# Mutations in a minibinder against 5-formyltetrahydrofolate cyclo-ligase

The target is 5-formyltetrahydrofolate cyclo-ligase from Acinetobacter.

Target sequence: MQTVQRKLLRKQRKNISHKVQQYTEHHICIKIARSAIFKKSKHIGLYLHAFGEVRTHLLIMQCFKHKKFVYLPQVCNMNQQLHWVKVTPQQYLQKRFYRHRLGMYEPRQRGRSIHILDLVITPLLACDSVGTRVGMGGGFYDRTLVSAPYRPYRLGIAHTFQYITNPIFKQIWDQPIHALFTATKAYYF

Starting binder: MSETEILIEALGDLPEEIKEEVRKKLEKFTPEQLKIANLLYELYKKNGDKLTEDEKQAFIFFILN

A model of the two together, with the target as the first chain:
């Protein structure tokens, strides 16, 4: 994906109103909670939203309500991959997370490898009609997912405009996703 | 006042049909689910004396879904 297209998508995402964010979060959460993959998954990785990303608060609370184990991402500086820290409802609701120098918040407990997860909820900048995922350019999800080709299930969530109907030119490091949920539609690849 | 009625009162002015649906759902909560509901309420309450509209909608969503 070209640099100009990435810049436009970042601007669009940051300009999403609070009301549209709430609408999007609500409808995506309902779709995920009703999905077969959510119902059968026990160990679920989710992100803490930033930079105009789809909000995950309602979904994290649904995970707790349905006795799922919730894992939040932690940057492992040694290998530039994501580790996954299990959090309790109390830890999440007390919001005792620490800002990484890259601007996202993370727990400080020792993280686990992605292989413990059944389902990972991923943020993205764009996703095309064949499941190509384009991230913010840090490569953390791509480096983490490449080591885990069979599990967890990769579910992207995004605003409706982030689904690109024409195929995106794929970089060699871009890792595909299995599904994309937006406010209006669930896409399976 | 019961825990359930305290939580319903915190939601403020809702249609009675919605309050009754919330009450029915809360009555079916496990002890663990009710504990999580109370933690969520306590978090929201610490930000003020009343829940904001956003907090009420998130709380209702958690209970009903």
């Amino acid at each position: 994906m070209q640099t100009v297209q990435r810049k436009l998508l970042r601007k669009q995402r940051k300009n999403i109103s609070h009301k549209v964010q709430q609408y999007t979060e609500h409808h995506i959460c309902i779709k995920i909670a009703r999905s077969a993959i959510f119902k059968k998954s026990k160990h679920i990785g989710l992100y803490l939203h930033a930079f105009g990303e789809v909000r995950t608060h309602l979904l994290i609370m649904q995970c707790f309500k349905h006795k799922k184990f919730v894992y939040l991402p932690q940057v492992c500086n040694m290998n530039q991959q994501l580790h996954w820290v299990k959090v309790t409802p109390q830890q999440y609701l007390q919001k005792r997370f620490y800002r990484h120098r890259l601007g996202m918040y993370e727990p400080r407990q020792r993280g686990r490898s992605i292989h413990i997860l059944d389902l990972v909820i991923t943020p993205l900048l764009a996703c095309d009609s064949v499941g190509t995922r384009v991230g913010m350019g840090g490569g953390f999800y791509d480096r983490t997912l490449v080591s885990a080709p069979y599990r967890p299930y990769r579910l992207g969530i995004a605003h409706t405009f982030q689904y690109i109907t024409n195929p995106i030119f794929k970089q060699i490091w871009d890792q595909p996703i299995h599904a994309l949920f937006t406010a209006t539609k669930a896409y399976y690849f | 006042m019961s825990e359930t009625e305290i939580l319903i009162e915190a939601l403020g002015d809702l249609p009675e049909e919605i309050k009754e649906e919330v009450r029915k759902k809360l009555e079916k909560f496990t002890p663990e689910q009710l504990k999580i509901a109370n933690l969520l309420y306590e978090l929201y309450k610490k930000n003020g004396d009343k829940l904001t509209e956003d907090e009420k909608q998130a709380f209702i969503f958690f209970i009903l879904n």

All structures and binding outcomes here are computed predictions, and none has been tested experimentally.

## Trial 1

E32D/L40M gives a better predicted binder than the starting design. In binder helix 3, Asp32 forms a salt bridge with target Lys67, whereas Glu32 had no stable partner. Met40 keeps leucine's contact with target Met61 and also reaches Leu93, plausibly because it is longer and more flexible. Either mutation could be responsible. This variant becomes the template, the running best on which further mutations are made and judged.

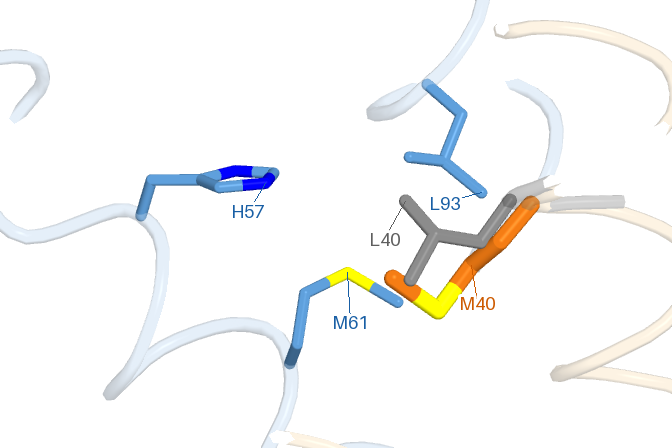
L40M beside target His57, Met61 and Leu93, with the old side chain gray, the new one orange and target residues blue. In every panel, a dashed line is a polar contact in that particular model; the text goes by what most predictions agree on, which may be fewer bonds.

## Trial 2

With M40F/D54Q, predicted binding is reduced. Phe40 still lies against target Met61 and Leu93, but binder Leu43 loses target Gln94. In helix 4, Gln54 only grazes target His18 and Gln22, to which Asp54 was hydrogen-bonded. The short carboxylate may suit this polar patch better than a longer amide.

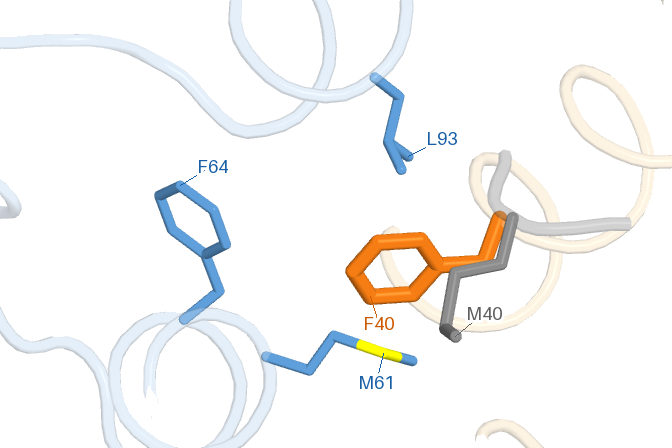
M40F with target Met61, Phe64 and Leu93.

## Trial 3

I36M/D54H is predicted to be very harmful. Met36, in helix 3, adds target Met61 to isoleucine's partners, Phe64 and Pro89, while binder Met40 loses target Leu93. His54 hydrogen-bonds to target Gln22 but no longer to His18. The added nonpolar contact apparently does not offset these losses.

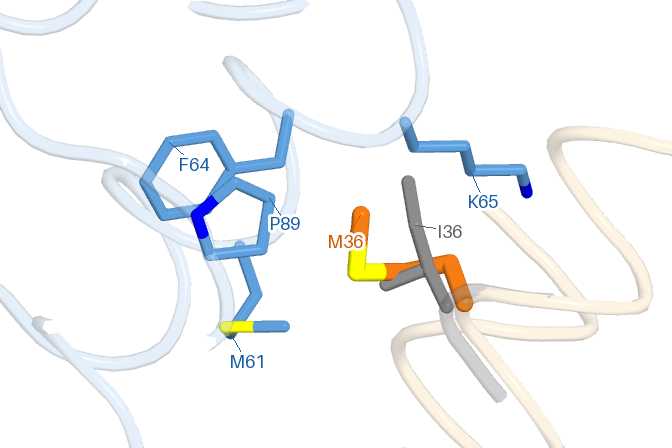
I36M with target Met61, Phe64, Lys65 and Pro89.

## Trial 4

I36M/F61M/N65R yields a much poorer predicted binder. No reliable placement on the target emerges, so new contacts cannot be assigned. In the template, the Phe61 ring in helix 4 rests against target His26, Cys29, Ile30, Leu58 and Gln62, a broad surface that methionine may fill poorly. The replaced loop residue Asn65 was only marginally in contact.

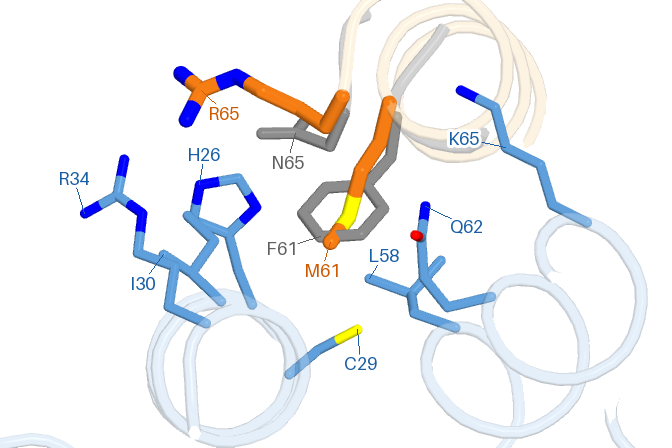
F61M/N65R near target His26, Cys29, Ile30, Leu58, Gln62 and Lys65.

## Trial 5

Predicted binding is improved by L43I/Q57D. Ile43, in helix 3, preserves leucine's contacts with target Leu93 and Gln94. In helix 4, Asp57 accepts a hydrogen bond from target His26, where Gln57 had no lasting contact, and binder Asp32 now also packs against target Lys67. The new hydrogen bond is a plausible, though not isolated, cause. Both mutations enter the template.

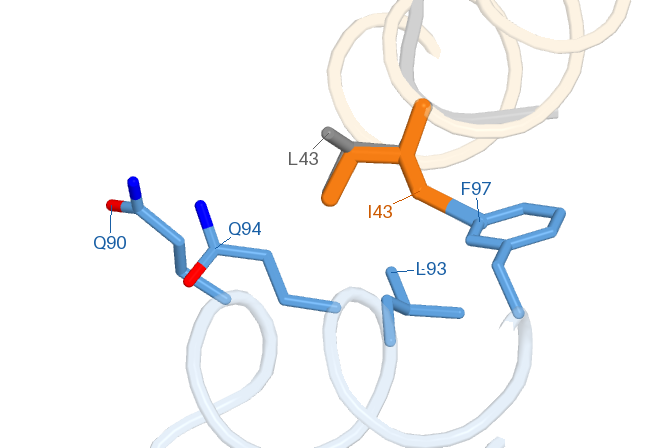
L43I with target Gln90, Leu93, Gln94 and Phe97.

## Trial 6

L34M/E55Q/F59L is predicted to be helpful. None of these positions, in binder helices 3 and 4, touches the target consistently before or after mutation, so the contacts do not explain the gain. All three mutations are carried forward.

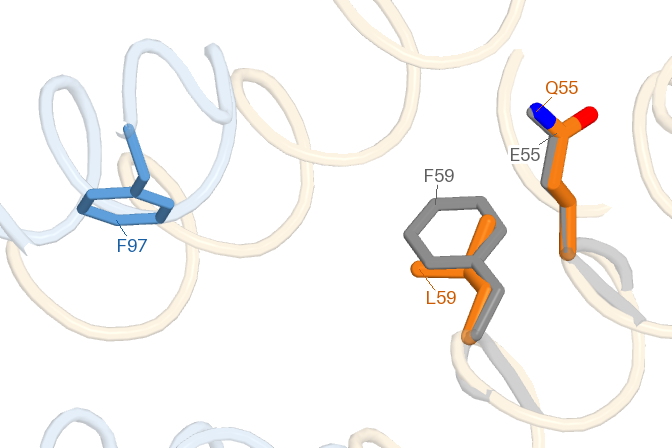
E55Q/F59L with target Phe97.

## Trial 7

I36S/F62M greatly reduces predicted binding and leaves the binder's position uncertain. In the template, Ile36 covers target Phe64 and Pro89, while Phe62 in helix 4 lies against target Met61 and Lys65. A small polar serine and a ringless methionine probably cover this largely nonpolar surface less well.

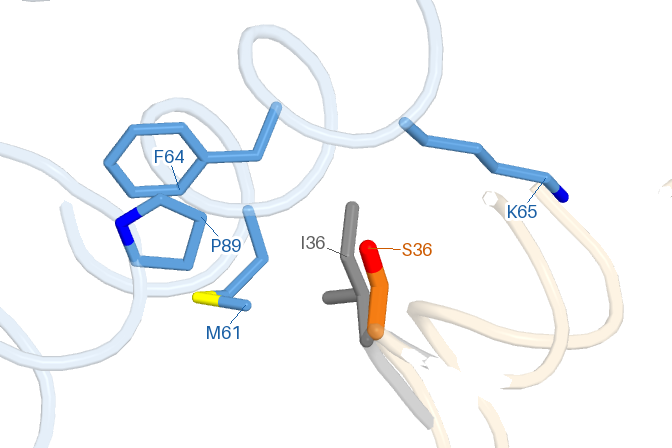
I36S overlaid on the template's pose, with target Met61, Phe64, Lys65 and Pro89.

## Trial 8

F61Y/F62I makes a far poorer predicted binder. Tyr61 gains a hydrogen bond to the backbone of target Ile30 but loses Gln62. Ile62 keeps target Met61 and the backbone hydrogen bond to Lys65, yet no longer packs against that lysine. Binder Gln33 also loses its hydrogen bond to the Lys65 backbone, and Met40 loses target Leu93. Although binder Asn65 gains a backbone hydrogen bond to target Gln62, the losses appear to dominate.

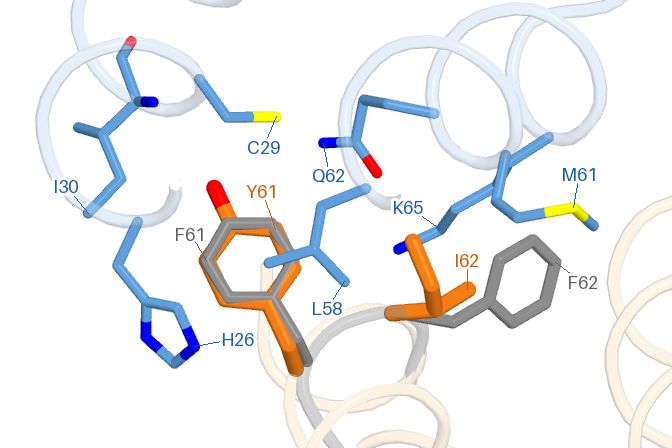
F61Y/F62I with target His26, Ile30, Leu58, Met61, Gln62 and Lys65.

## Trial 9

For L39Y/M40W/F62V, predicted binding is sharply reduced. No dependable bound arrangement is found. Template Leu39, in helix 3, fits against target Pro89, Gln90 and Leu93, next to binder Met40. Large rings at both positions might crowd this patch, while valine at 62 removes much of phenylalanine's packing surface.

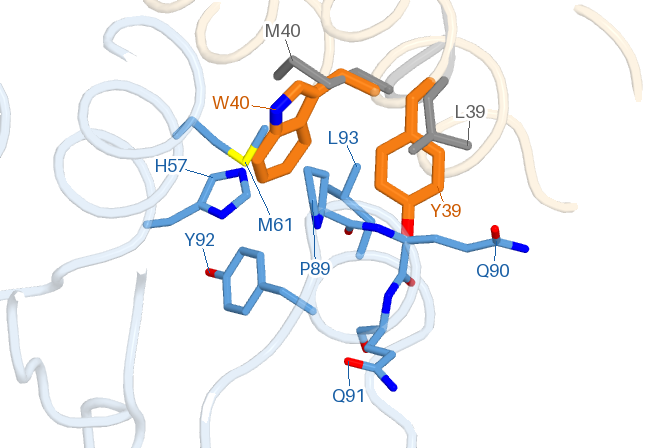
L39Y/M40W overlaid on the template's pose, with target His57, Met61, Pro89, Gln90 and Leu93.

## Trial 10

M40I/I63M is predicted to be strongly harmful. Ile40 meets target Met61 and Leu93 as methionine did, and position 63 in helix 4 only brushes target Lys65 with either side chain. The unchanged contacts leave this drop unexplained.

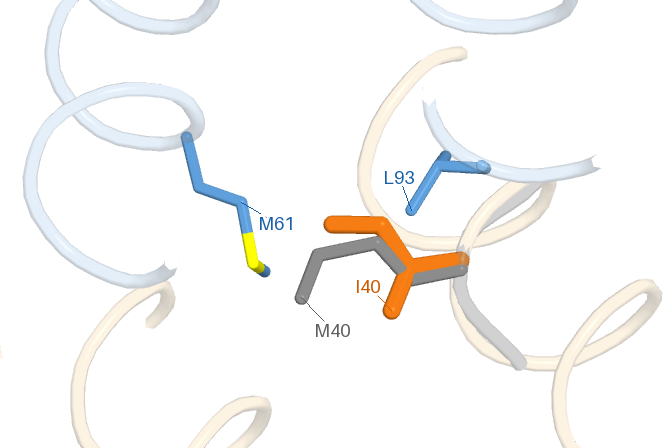
M40I with target Met61 and Leu93.

## Trial 11

Y41K/E42N/N65H leaves predicted binding essentially unchanged. Helix 3 positions 41 and 42 have no persistent target partner in either design. His65 settles against target Ile30, which Asn65 only skimmed, without evident benefit. The template is retained.

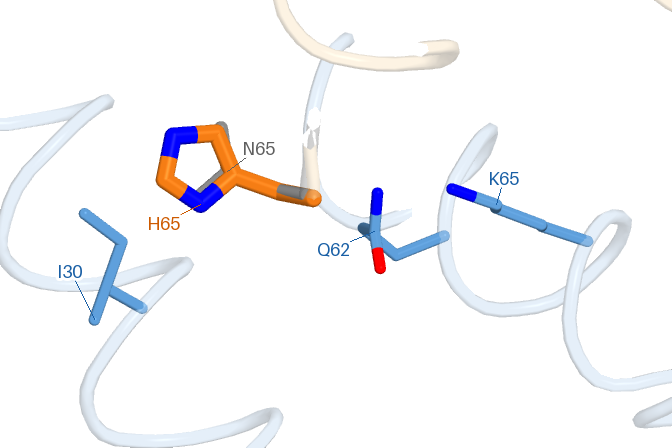
N65H with target Ile30, Gln62 and Lys65.

## Trial 12

The F29V/F61I/F62Y variant is a much poorer predicted binder. Val29, in a binder loop, loses phenylalanine's contact with target Lys65. Ile61 keeps only target His26 and Leu58, whereas Tyr62 preserves the contacts of Phe62. Binder Asp57 loses its hydrogen bonds to target Gln22 and His26, although Asp54 picks up Gln22. The smaller side chains at 29 and 61 likely leave too much surface uncovered.

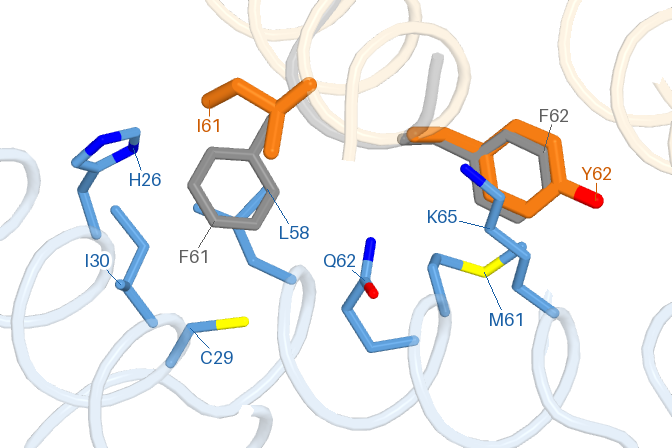
F61I/F62Y with target His26, Cys29, Ile30, Leu58, Met61 and Lys65.

## Trial 13

I43P/D54N/D57E is predicted to be harmful. Pro43 gives up target Leu93 and may distort helix 3, consistent with the loss of the binder's Asp32 salt bridge to target Lys67 and its Tyr44 hydrogen bond to target His57. Asn54 hydrogen-bonds to target Gln22 as well as His18, but the longer Glu57 keeps Gln22 and loses His26.

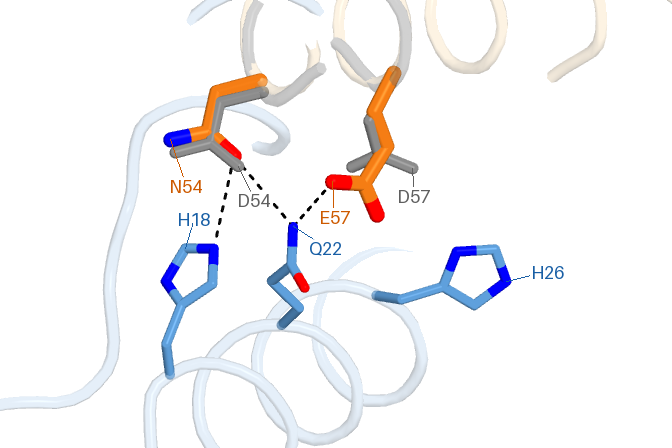
D54N/D57E with target His18, Gln22 and His26.

## Trial 14

Predicted binding is reduced with I36T/I43T/F61Y. Thr43 still meets target Leu93, and here Tyr61 retains all of phenylalanine's partners. The clearest change is at Thr36, which loses target Phe64 and only grazes Met61 and Pro89, suggesting that it is too small or polar for the site.

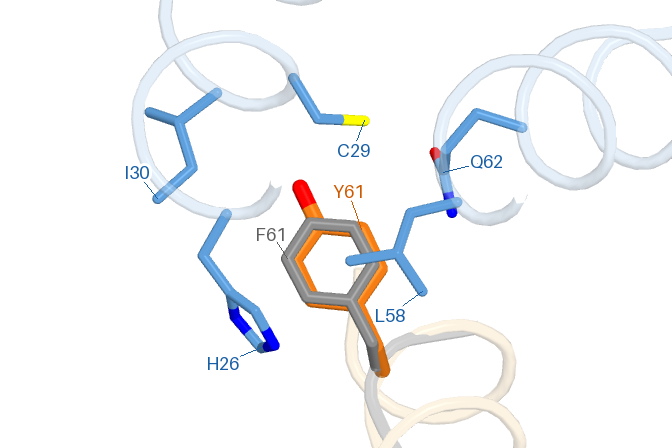
F61Y with target His26, Cys29, Ile30, Leu58 and Gln62.

## Trial 15

A58M/F62M produces a far poorer predicted binder. Met58, in helix 4, packs against target His57 and Leu58, which alanine scarcely reached. Met62 holds target Lys65 but loses Met61. Binder Ile36 also loses target Pro89, binder Phe61 loses target Gln62, and the hydrogen bond to target Gln22 passes from Asp57 to Asp54. Added bulk at 58 or the missing ring at 62 may shift the binder.

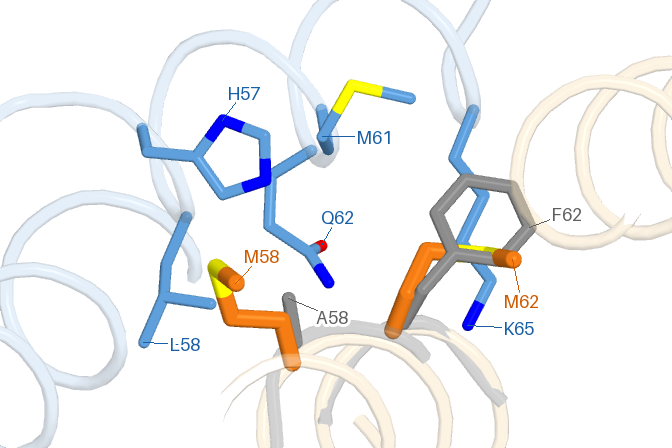
A58M/F62M with target His57, Leu58, Met61, Gln62 and Lys65.

## Trial 16

Y44H/F62E is predicted to be severely harmful, and the model cannot place the binder with confidence. The mutations replace Tyr44 in helix 3, which hydrogen-bonds to target His57, and the Phe62 ring. Glutamate could in principle pair with target Lys65, but burying its charge beside target Met61 is probably costly.

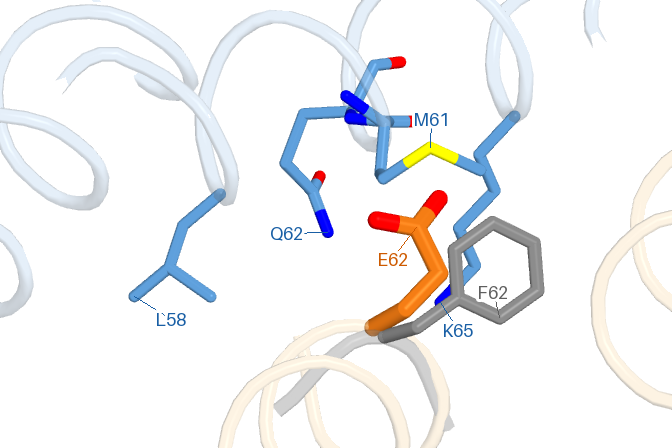
F62E overlaid on the template's pose, with target Leu58, Met61, Gln62 and Lys65.

## Trial 17

Y44N/N65H is predicted to be harmless, with no clear gain. Asn44 loses the hydrogen bond to target His57, and His65 again rests on target Ile30. This suggests that the Tyr44 bond is dispensable and that F62E was the likelier problem in trial 16. The template stays.

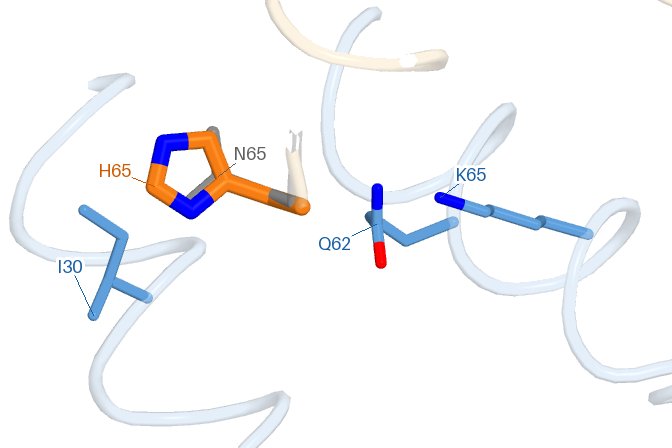
N65H beside target Ile30, Gln62 and Lys65.

## Final design and target preferences

The best design is the trial 6 template, E32D/L34M/L40M/L43I/E55Q/Q57D/F59L relative to the start. It is a far better predicted binder than the starting design, with a confidently modelled interface.

Final binder: MSETEILIEALGDLPEEIKEEVRKKLEKFTPDQMKIANLMYEIYKKNGDKLTEDQKDALIFFILN

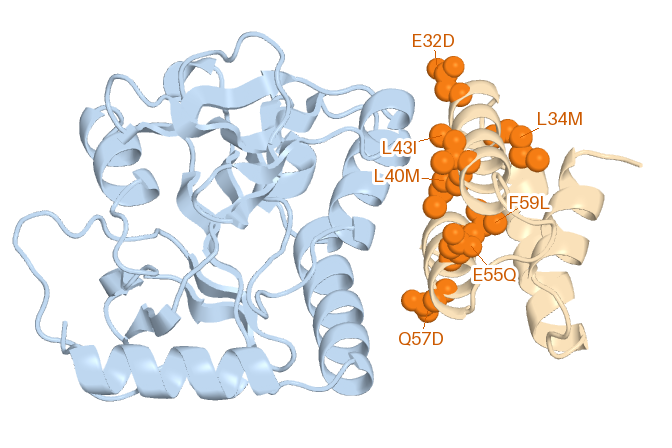
The final complex, with the target pale blue, the binder pale orange and side chains that differ from the start as orange spheres.

Because mutations were always combined, preferences at single positions are inferences. The predictions favor a nonpolar core built on binder Phe61, against target His26, Cys29, Ile30 and Leu58, and binder Phe62, against target Met61 and Lys65. Along helix 3 they favor aliphatic side chains: Ile36 on target Phe64 and Pro89, and Leu39, Met40 and Ile43 around target Leu93.

Short acidic side chains suit the polar edges, with binder Asp32 at target Lys67, Asp54 at His18, and Asp57 at Gln22 and His26. Binder Phe29 and Gln33 further enclose target Lys65. Binder positions 41, 42 and 65 appear tolerant, as does 44 of asparagine.

Every variant that replaces binder Ile36, Asp54, Phe61 or Phe62 is a poorer predicted binder. The predictions also argue against small polar residues at 36, charge at 62, large rings at 39 and 40, and proline within helix 3.